# Tuning an antibody against a histidine kinase domain

The target is a signal transduction histidine kinase dimerisation/phosphoacceptor domain-containing protein from a Betaproteobacteria bacterium.

Target sequence: MMSSHPDHPISEAGSRASEHAAQEVRRLMHELMNQLEIISGCAHLVGLHPALGTTERDDIQRILSAVGQSRALAQDLGQRLISPGQ

Starting antibody Fv: VH: QVQLVQSGAEVKKPGASVKVSCKASGYTFEYATFSWVRQAPGQGIEWMGWIFMYDGATNYAQKVQGRVTMTTDRSTSTAYMDLRSLRSDDTAVYYCARYVYVYDIGRQKLRVNEVWGQGTTVTVSS VL: DVVMTQSPLSLPVTLGQPASISCRSSQSLQSRYGNNYVNWFQQRPGQSPRRLIYKASNRDSGVPDRFSGSGSGTDFTLKISRVEAEDVGFYYCMQDHYEPYTFGGGTKVEIK

This is the structural model for those sequences.
């Protein structure tokens, strides 16, 4: 709800367009999170094998850390797009 | 929390074989790796190889390649090391060690959870 | 194979005093990301080895903070800040950067 005394009320068409955009952001965030989980799961399973050299094992750790950072960035971006000005 | 219990001491003649067992008590993660090392009397520690419980993959040190077979039995949480064509210089205490790689997404730190068995003395003499 | 050379071979120490053990490798044990794949083990007489330090400087769970590891590349050090009676035994460095994994020859720590 806009403030109780808005100087610039949102039109009905503008309000529907804004809610549609928020729903699309939520949908895209879910899809992105699903892909990040797949990457994390696959990388983790590969990383458990003792045949990896230490360089490759370091690469697995970096992939998993980058996935974690990407999840955090996506959540922050999604929050900013749904709740502008925060 | 996990303990590794190895089979008892063995006395063997040259040319014989020995099979040492290493049983994990408590929870056994199926992606665990078992390594085997040995230590001759008054000597340092020599790595012999590893076996990955999940798929049975092995890697053996060149010095024992061709004479060693490492296996696991998931149903009993037991790893085995079979050393054939024994020589007097195979006399040693044989240790198993179980380890699991642990990746920490938040801390960006790779750890290894490692537990050792109590050792099994194998004596090879005429 | 990577040769791990420890010094000293024997280290008599006084209770409560520091001790330092050196380990040198024949090849760099540092990954391209700066991790050094050296472990330190303690072995008391008649017991199995116990890992104290992994990746050169990380204490394993339950290891007292008087143990510390340092170094990089080819030169590594284990320090005991204040030796206690229970610290008597052999200490080994070990590299797990290149197969076959190799151990140093060991250092005997004893109370004088």

The site spans two helical stretches of the target and the loop between them. The antibody's heavy chain (HC) covers L48, H49 and P50 and reaches along R57 to S65 with CDR-H3, while its light chain (LC) meets a polar patch around T54, D58 and D59.

Binder residues carry HC or LC and are numbered sequentially along each chain; unprefixed residues belong to the target. None of these binders has been made or assayed, so every structure and outcome is a prediction. Each step starts from the best design so far, the working design.

## Step 1: HC Y101->F, I105->V, R107->G and L110->F

Problem: HC Y101 touches L48 and R57, HC I105 touches L64, and HC R107 has no lasting contact. HC L110 rests on R57, with a backbone hydrogen bond to Q61. What does replacing all four do?

Solution: The set comes out ahead in the prediction and becomes the working design. HC F101 trades L48 for P50, HC V105 keeps L64, the HC G107 backbone bonds to S65, and HC F110 adds packing against D58, which LC Y37 loses. The credit cannot be divided here.

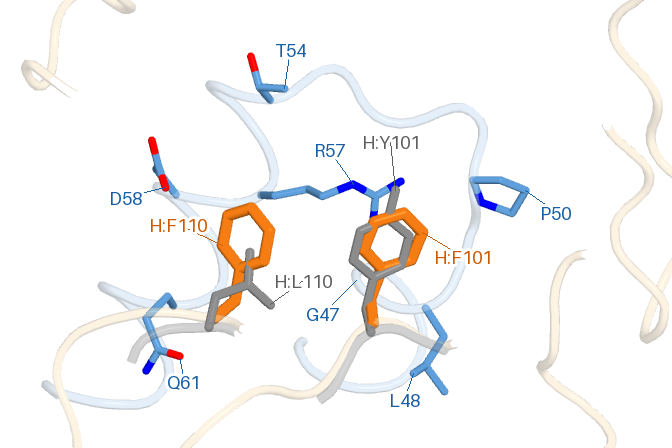
HC Y101->F and L110->F near P50, R57 and D58, with old side chains gray, new ones orange and target residues blue. In every panel, a dashed line is a polar contact in that particular model; the description keeps to bonds found in a majority of the models.

## Step 2: HC T33->I

Problem: HC T33 sits against P50. Does a more hydrophobic side chain matter?

Solution: It scores about level and is not kept. Isoleucine still touches only P50, apparently adding little, while a few CDR-H3 contacts shuffle.

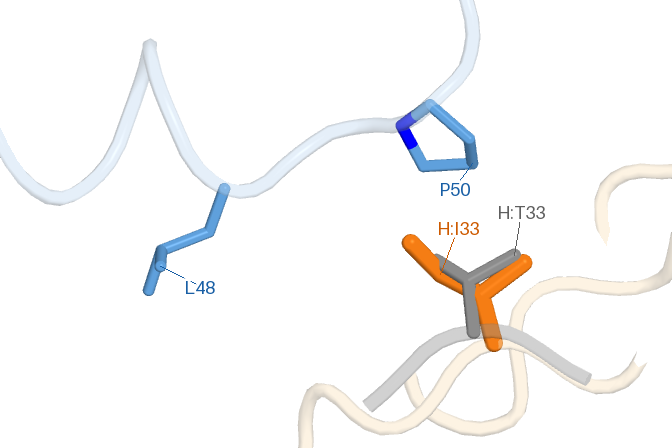
HC T33->I beside L48 and P50.

## Step 3: HC K109->S

Problem: HC K109 only grazes Q61. How does a short serine compare?

Solution: This substitution is expected to enhance affinity and is carried forward. HC S109 hydrogen-bonds to D58, while HC F110 gains T54 and loses its bond to Q61. A short hydroxyl group probably meets the acid more easily than a long, flexible lysine.

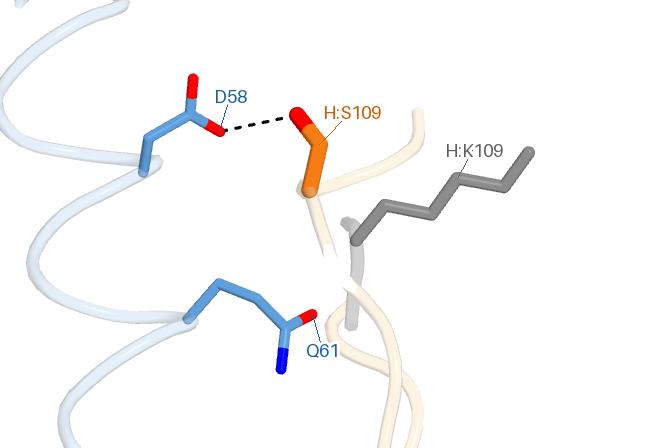
HC K109->S beside D58 and Q61.

## Step 4: LC S31->N

Problem: LC S31 lightly brushes T55 and D58. What does asparagine's extra reach do?

Solution: The prediction is essentially unchanged, so serine stays. Asparagine bonds to D58 and the T54 backbone, but these bonds may merely repay the cost of displacing water.

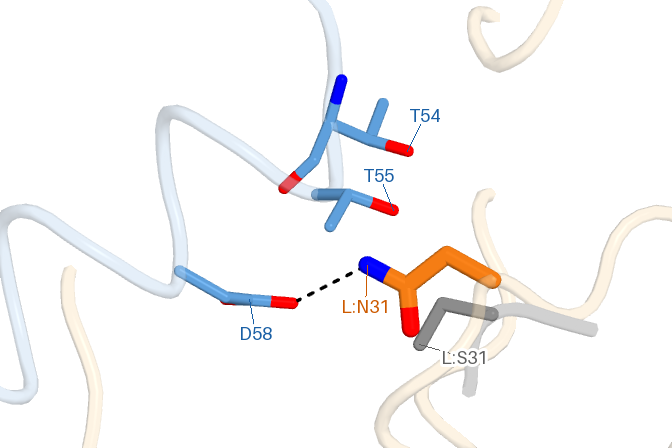
LC S31->N with T54, T55 and D58.

## Step 5: HC G106->D and LC D96->F

Problem: HC G106 skims S65, and LC D96 skims T54. What happens when both grow?

Solution: The pair scores below the working design and is dropped. Both new residues remain marginal contacts. Elsewhere the light chain gains interactions, while the heavy chain loses some with L48, P50 and Q61. Losing glycine's flexibility might contribute, but neither substitution is isolated.

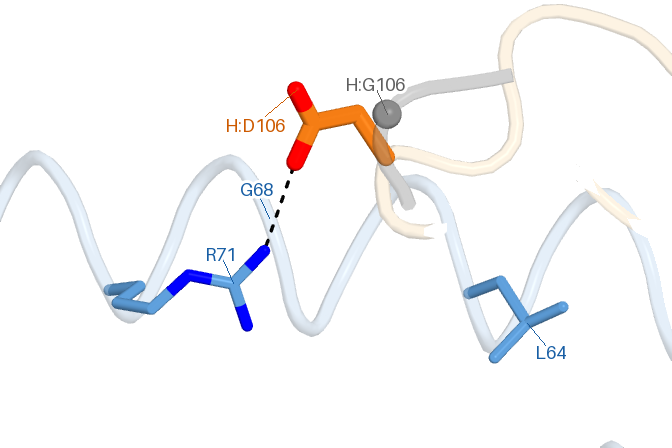
HC G106->D near L64, G68 and R71, with the old binder laid onto the new pose.

## Step 6: HC Y103->H

Problem: HC Y103 nestles among H44, G47, R57, I60, Q61 and L64, hydrogen-bonding to the G47 backbone. How does a smaller ring fare?

Solution: Histidine is expected to reduce affinity sharply, so tyrosine stays. Despite new bonds to H44 and R57, the G47 bond disappears, as does packing against H44, R57 and Q61. Tyrosine's size and hydroxyl probably let it bridge both helices more fully.

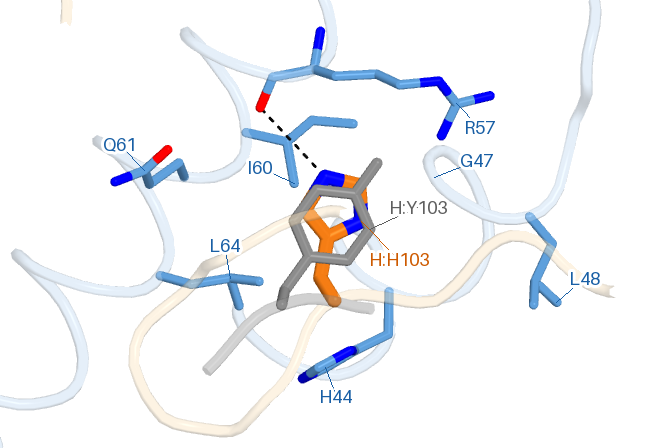
HC Y103->H among H44, G47, R57, I60 and L64.

## Step 7: HC D104->S and LC Y33->H

Problem: The HC D104 backbone bonds to Q61. LC Y33 lies across D58, D59 and R62, bonding to D59. What do serine and histidine change?

Solution: The variant comes out far behind in the prediction and is discarded. Both bonds survive and LC H33 adds one to R62, but it stops packing against D59, and HC F110 loses T54 and D58. Lost packing may matter, though it hardly explains so large a drop.

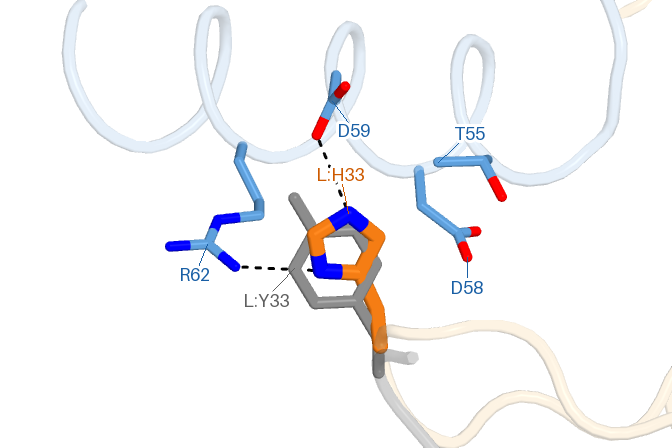
LC Y33->H with D58, D59 and R62.

## Step 8: HC F101->N and Y103->R

Problem: HC F101 lies against P50 and R57, and HC Y103 spans the helices. How do polar replacements compare?

Solution: They are expected to hurt badly and are rejected. No reliable binding pose emerges, so new contacts are unknown. Lost aromatic packing is a plausible cause.

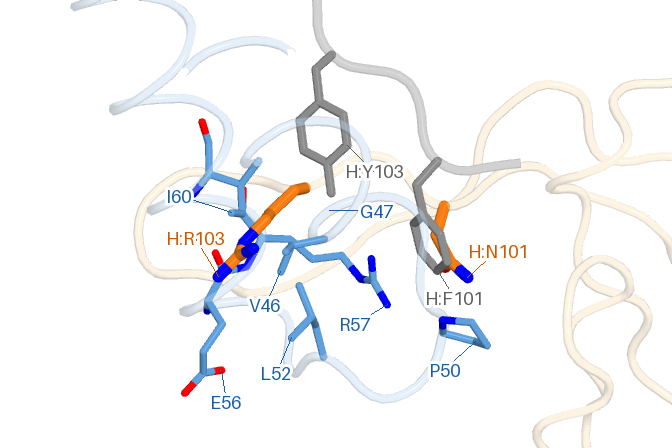
HC F101->N and Y103->R near G47, P50 and R57, overlaid on the earlier pose.

## Step 9: HC F101->L and Y103->D

Problem: What if the same rings, covering P50, R57 and their neighbours, become leucine and aspartate?

Solution: This pair scores far below the working design, which stands. The complex cannot be placed with confidence. Leucine preserves hydrophobicity, but a short, charged aspartate seems ill suited to the space beside I60 and L64.

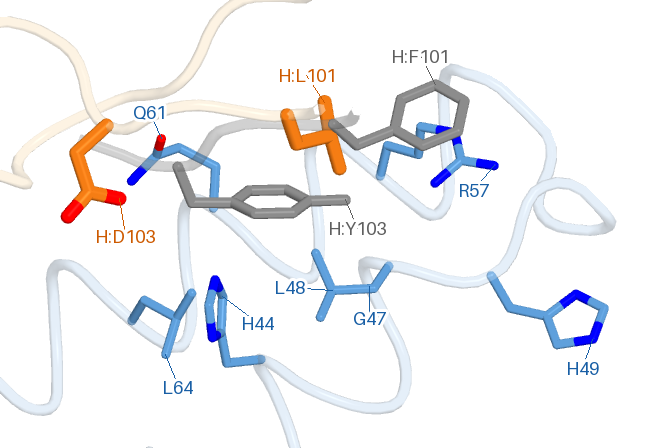
HC F101->L and Y103->D near G47, R57 and L64, overlaid on the earlier pose.

## Step 10: HC W50->F and G107->T, LC S31->E and R32->N

Problem: HC W50 covers P50 and A51, and HC G107 bonds to S65. LC S31 brushes T55 and D58, while LC R32 touches T55 and forms a salt bridge with D59. What is the combined effect?

Solution: The set is expected to reduce affinity greatly and is not adopted. Its pose is uncertain. Removing a positive charge and adding a negative one near D58 and D59 could contribute, as could either heavy-chain substitution.

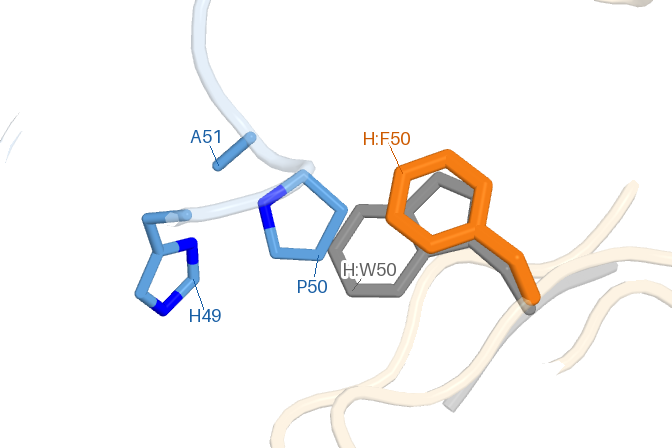
HC W50->F near P50 and A51, overlaid on the earlier pose.

## Step 11: HC F101->T

Problem: HC F101 contacts P50 and R57. What does threonine alone do?

Solution: It comes out far behind in the prediction, with no dependable pose, and phenylalanine remains. A small, branched side chain probably cannot cover the surface that a ring does.

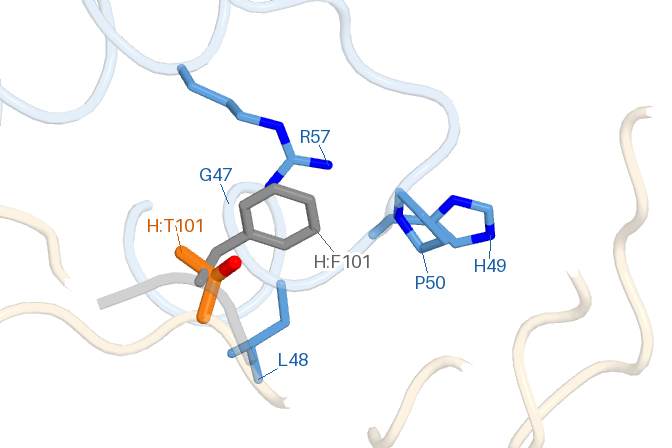
HC F101->T near L48, P50 and R57.

## Step 12: HC F52->Y and LC D96->P

Problem: HC F52 leans on L48, H49 and P50, while LC D96 hardly reaches T54. What do a hydroxyl and a proline change?

Solution: Together they score above the working design and replace it. The contacts are unchanged and do not explain the gain. Proline might steady CDR-L3, or removing an acid might suit the acidic patch, but tyrosine could equally be responsible.

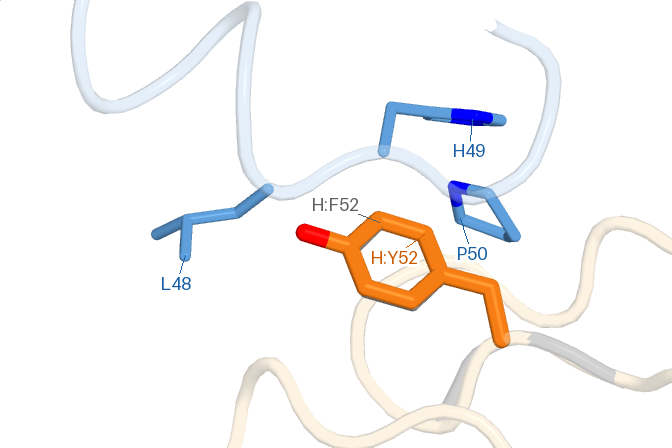
HC F52->Y against L48, H49 and P50.

## Step 13: HC G107->R

Problem: HC G107 bonds to S65 through its backbone. What if the original arginine returns?

Solution: The reversal is expected to hurt considerably, so glycine stays. No trustworthy pose is found. Glycine may permit a backbone shape that this version of the loop needs, although the starting design accommodates arginine.

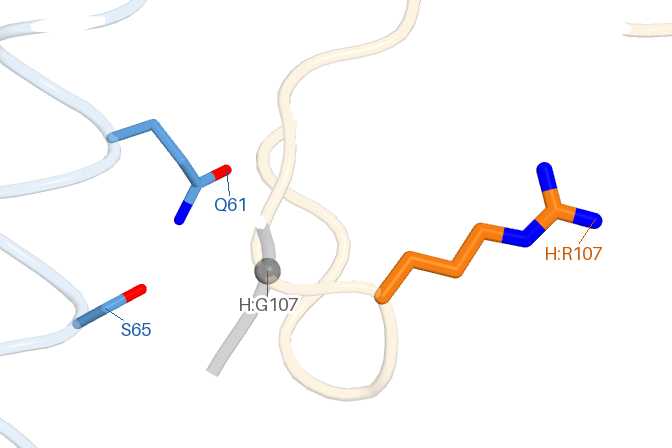
HC G107->R near Q61 and S65, overlaid on the earlier pose.

## Step 14: HC S109->P and LC R32->V

Problem: HC S109 bonds to D58, and LC R32 touches T55 and pairs with D59. How do nonpolar residues fare here?

Solution: They score far below the working design and are set aside. The pose is unresolved, but neither side chain can hydrogen-bond to an acid, and proline may also distort CDR-H3.

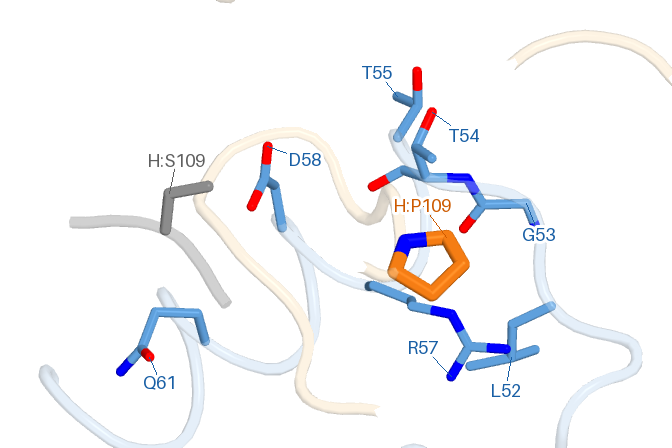
HC S109->P near T54, D58 and Q61, overlaid on the earlier pose.

## Step 15: HC Y52->A, F101->R and Q108->N, LC S31->A

Problem: HC Y52 covers L48 through P50, and HC F101 meets P50 and R57. HC Q108 grazes D58 and Q61, and LC S31 grazes T55 and D58. What follows from changing them together?

Solution: The variant falls far behind in the prediction and is not kept. Without a credible pose, the best guess is that removing both rings around P50 is costly.

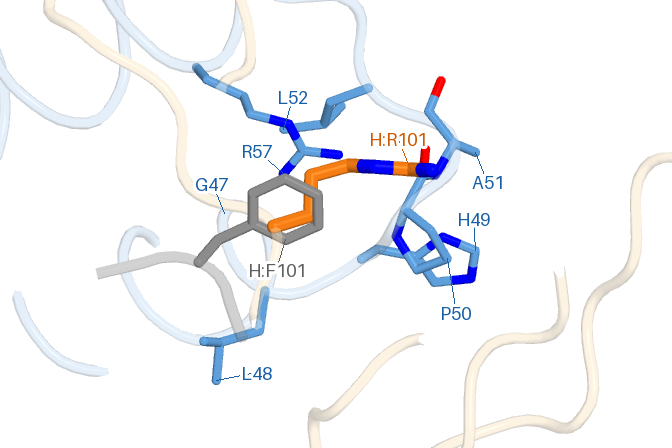
HC F101->R near L48, P50 and R57, overlaid on the earlier pose.

## Step 16: HC D55->L and LC Y37->M

Problem: HC D55 hydrogen-bonds to H49, while LC Y37 touches T54 and bonds to D58. What do hydrophobic replacements do?

Solution: They are expected to reduce affinity steeply and are dropped. No convincing complex emerges, perhaps because neither side chain can reproduce those bonds.

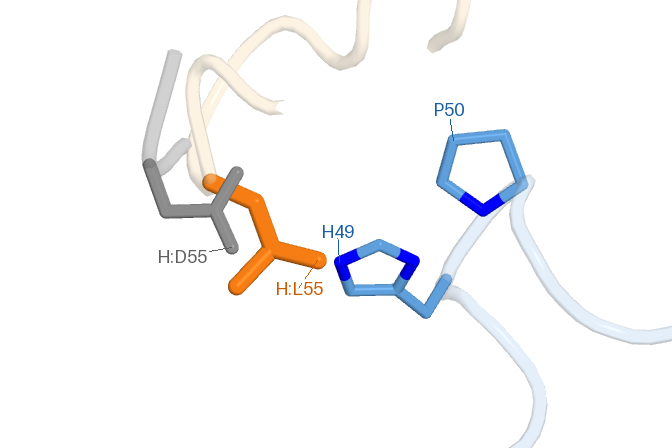
HC D55->L near H49 and P50, overlaid on the earlier pose.

## Step 17: HC F29->L

Problem: HC F29 rests against L48. Does leucine behave differently?

Solution: It scores about the same, and the working design stands. Leucine makes no persistent contact, suggesting that this particular contact with L48 contributes little.

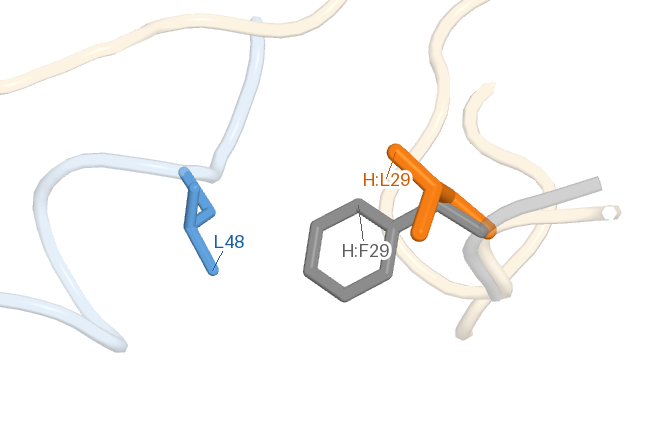
HC F29->L beside L48.

## The resulting design

The overall best is the design from step 12, which comes out far ahead of the start in the prediction and has a confidently modelled interface. It carries HC F52->Y, Y101->F, I105->V, R107->G, K109->S and L110->F, plus LC D96->P.

Final sequence: VH: QVQLVQSGAEVKKPGASVKVSCKASGYTFEYATFSWVRQAPGQGIEWMGWIYMYDGATNYAQKVQGRVTMTTDRSTSTAYMDLRSLRSDDTAVYYCARYVFVYDVGGQSFRVNEVWGQGTTVTVSS VL: DVVMTQSPLSLPVTLGQPASISCRSSQSLQSRYGNNYVNWFQQRPGQSPRRLIYKASNRDSGVPDRFSGSGSGTDFTLKISRVEAEDVGFYYCMQPHYEPYTFGGGTKVEIK

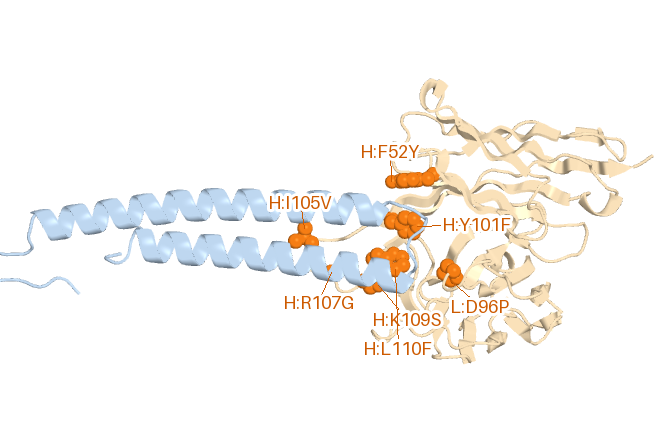
The whole final complex, with the target pale blue, the binder pale orange and side chains that differ from the start as orange spheres.

## What this target wants

The clearest preferences come from single substitutions in CDR-H3. The predictions favor tyrosine at HC 103 between the helices, an aromatic ring at HC 101 against P50 and R57, glycine at HC 107 beside S65, and a small hydrogen-bond donor at HC 109 facing D58.

Grouped substitutions give less certain guidance. They favor keeping the aromatic HC W50 and HC Y52 around P50, HC D55 next to H49, and the charge and hydroxyls of LC R32, LC Y33 and LC Y37 against D58 and D59. HC F110 and LC P96 belong to favored sets, but their individual value is unknown.

The predictions argue against shrinking the central rings, restoring arginine at HC 107, or stripping polar partners from the acidic patch. HC 29, HC 33 and LC 31 tolerate the modest substitutions tried, and an added hydrogen bond alone is no promise of better predicted affinity.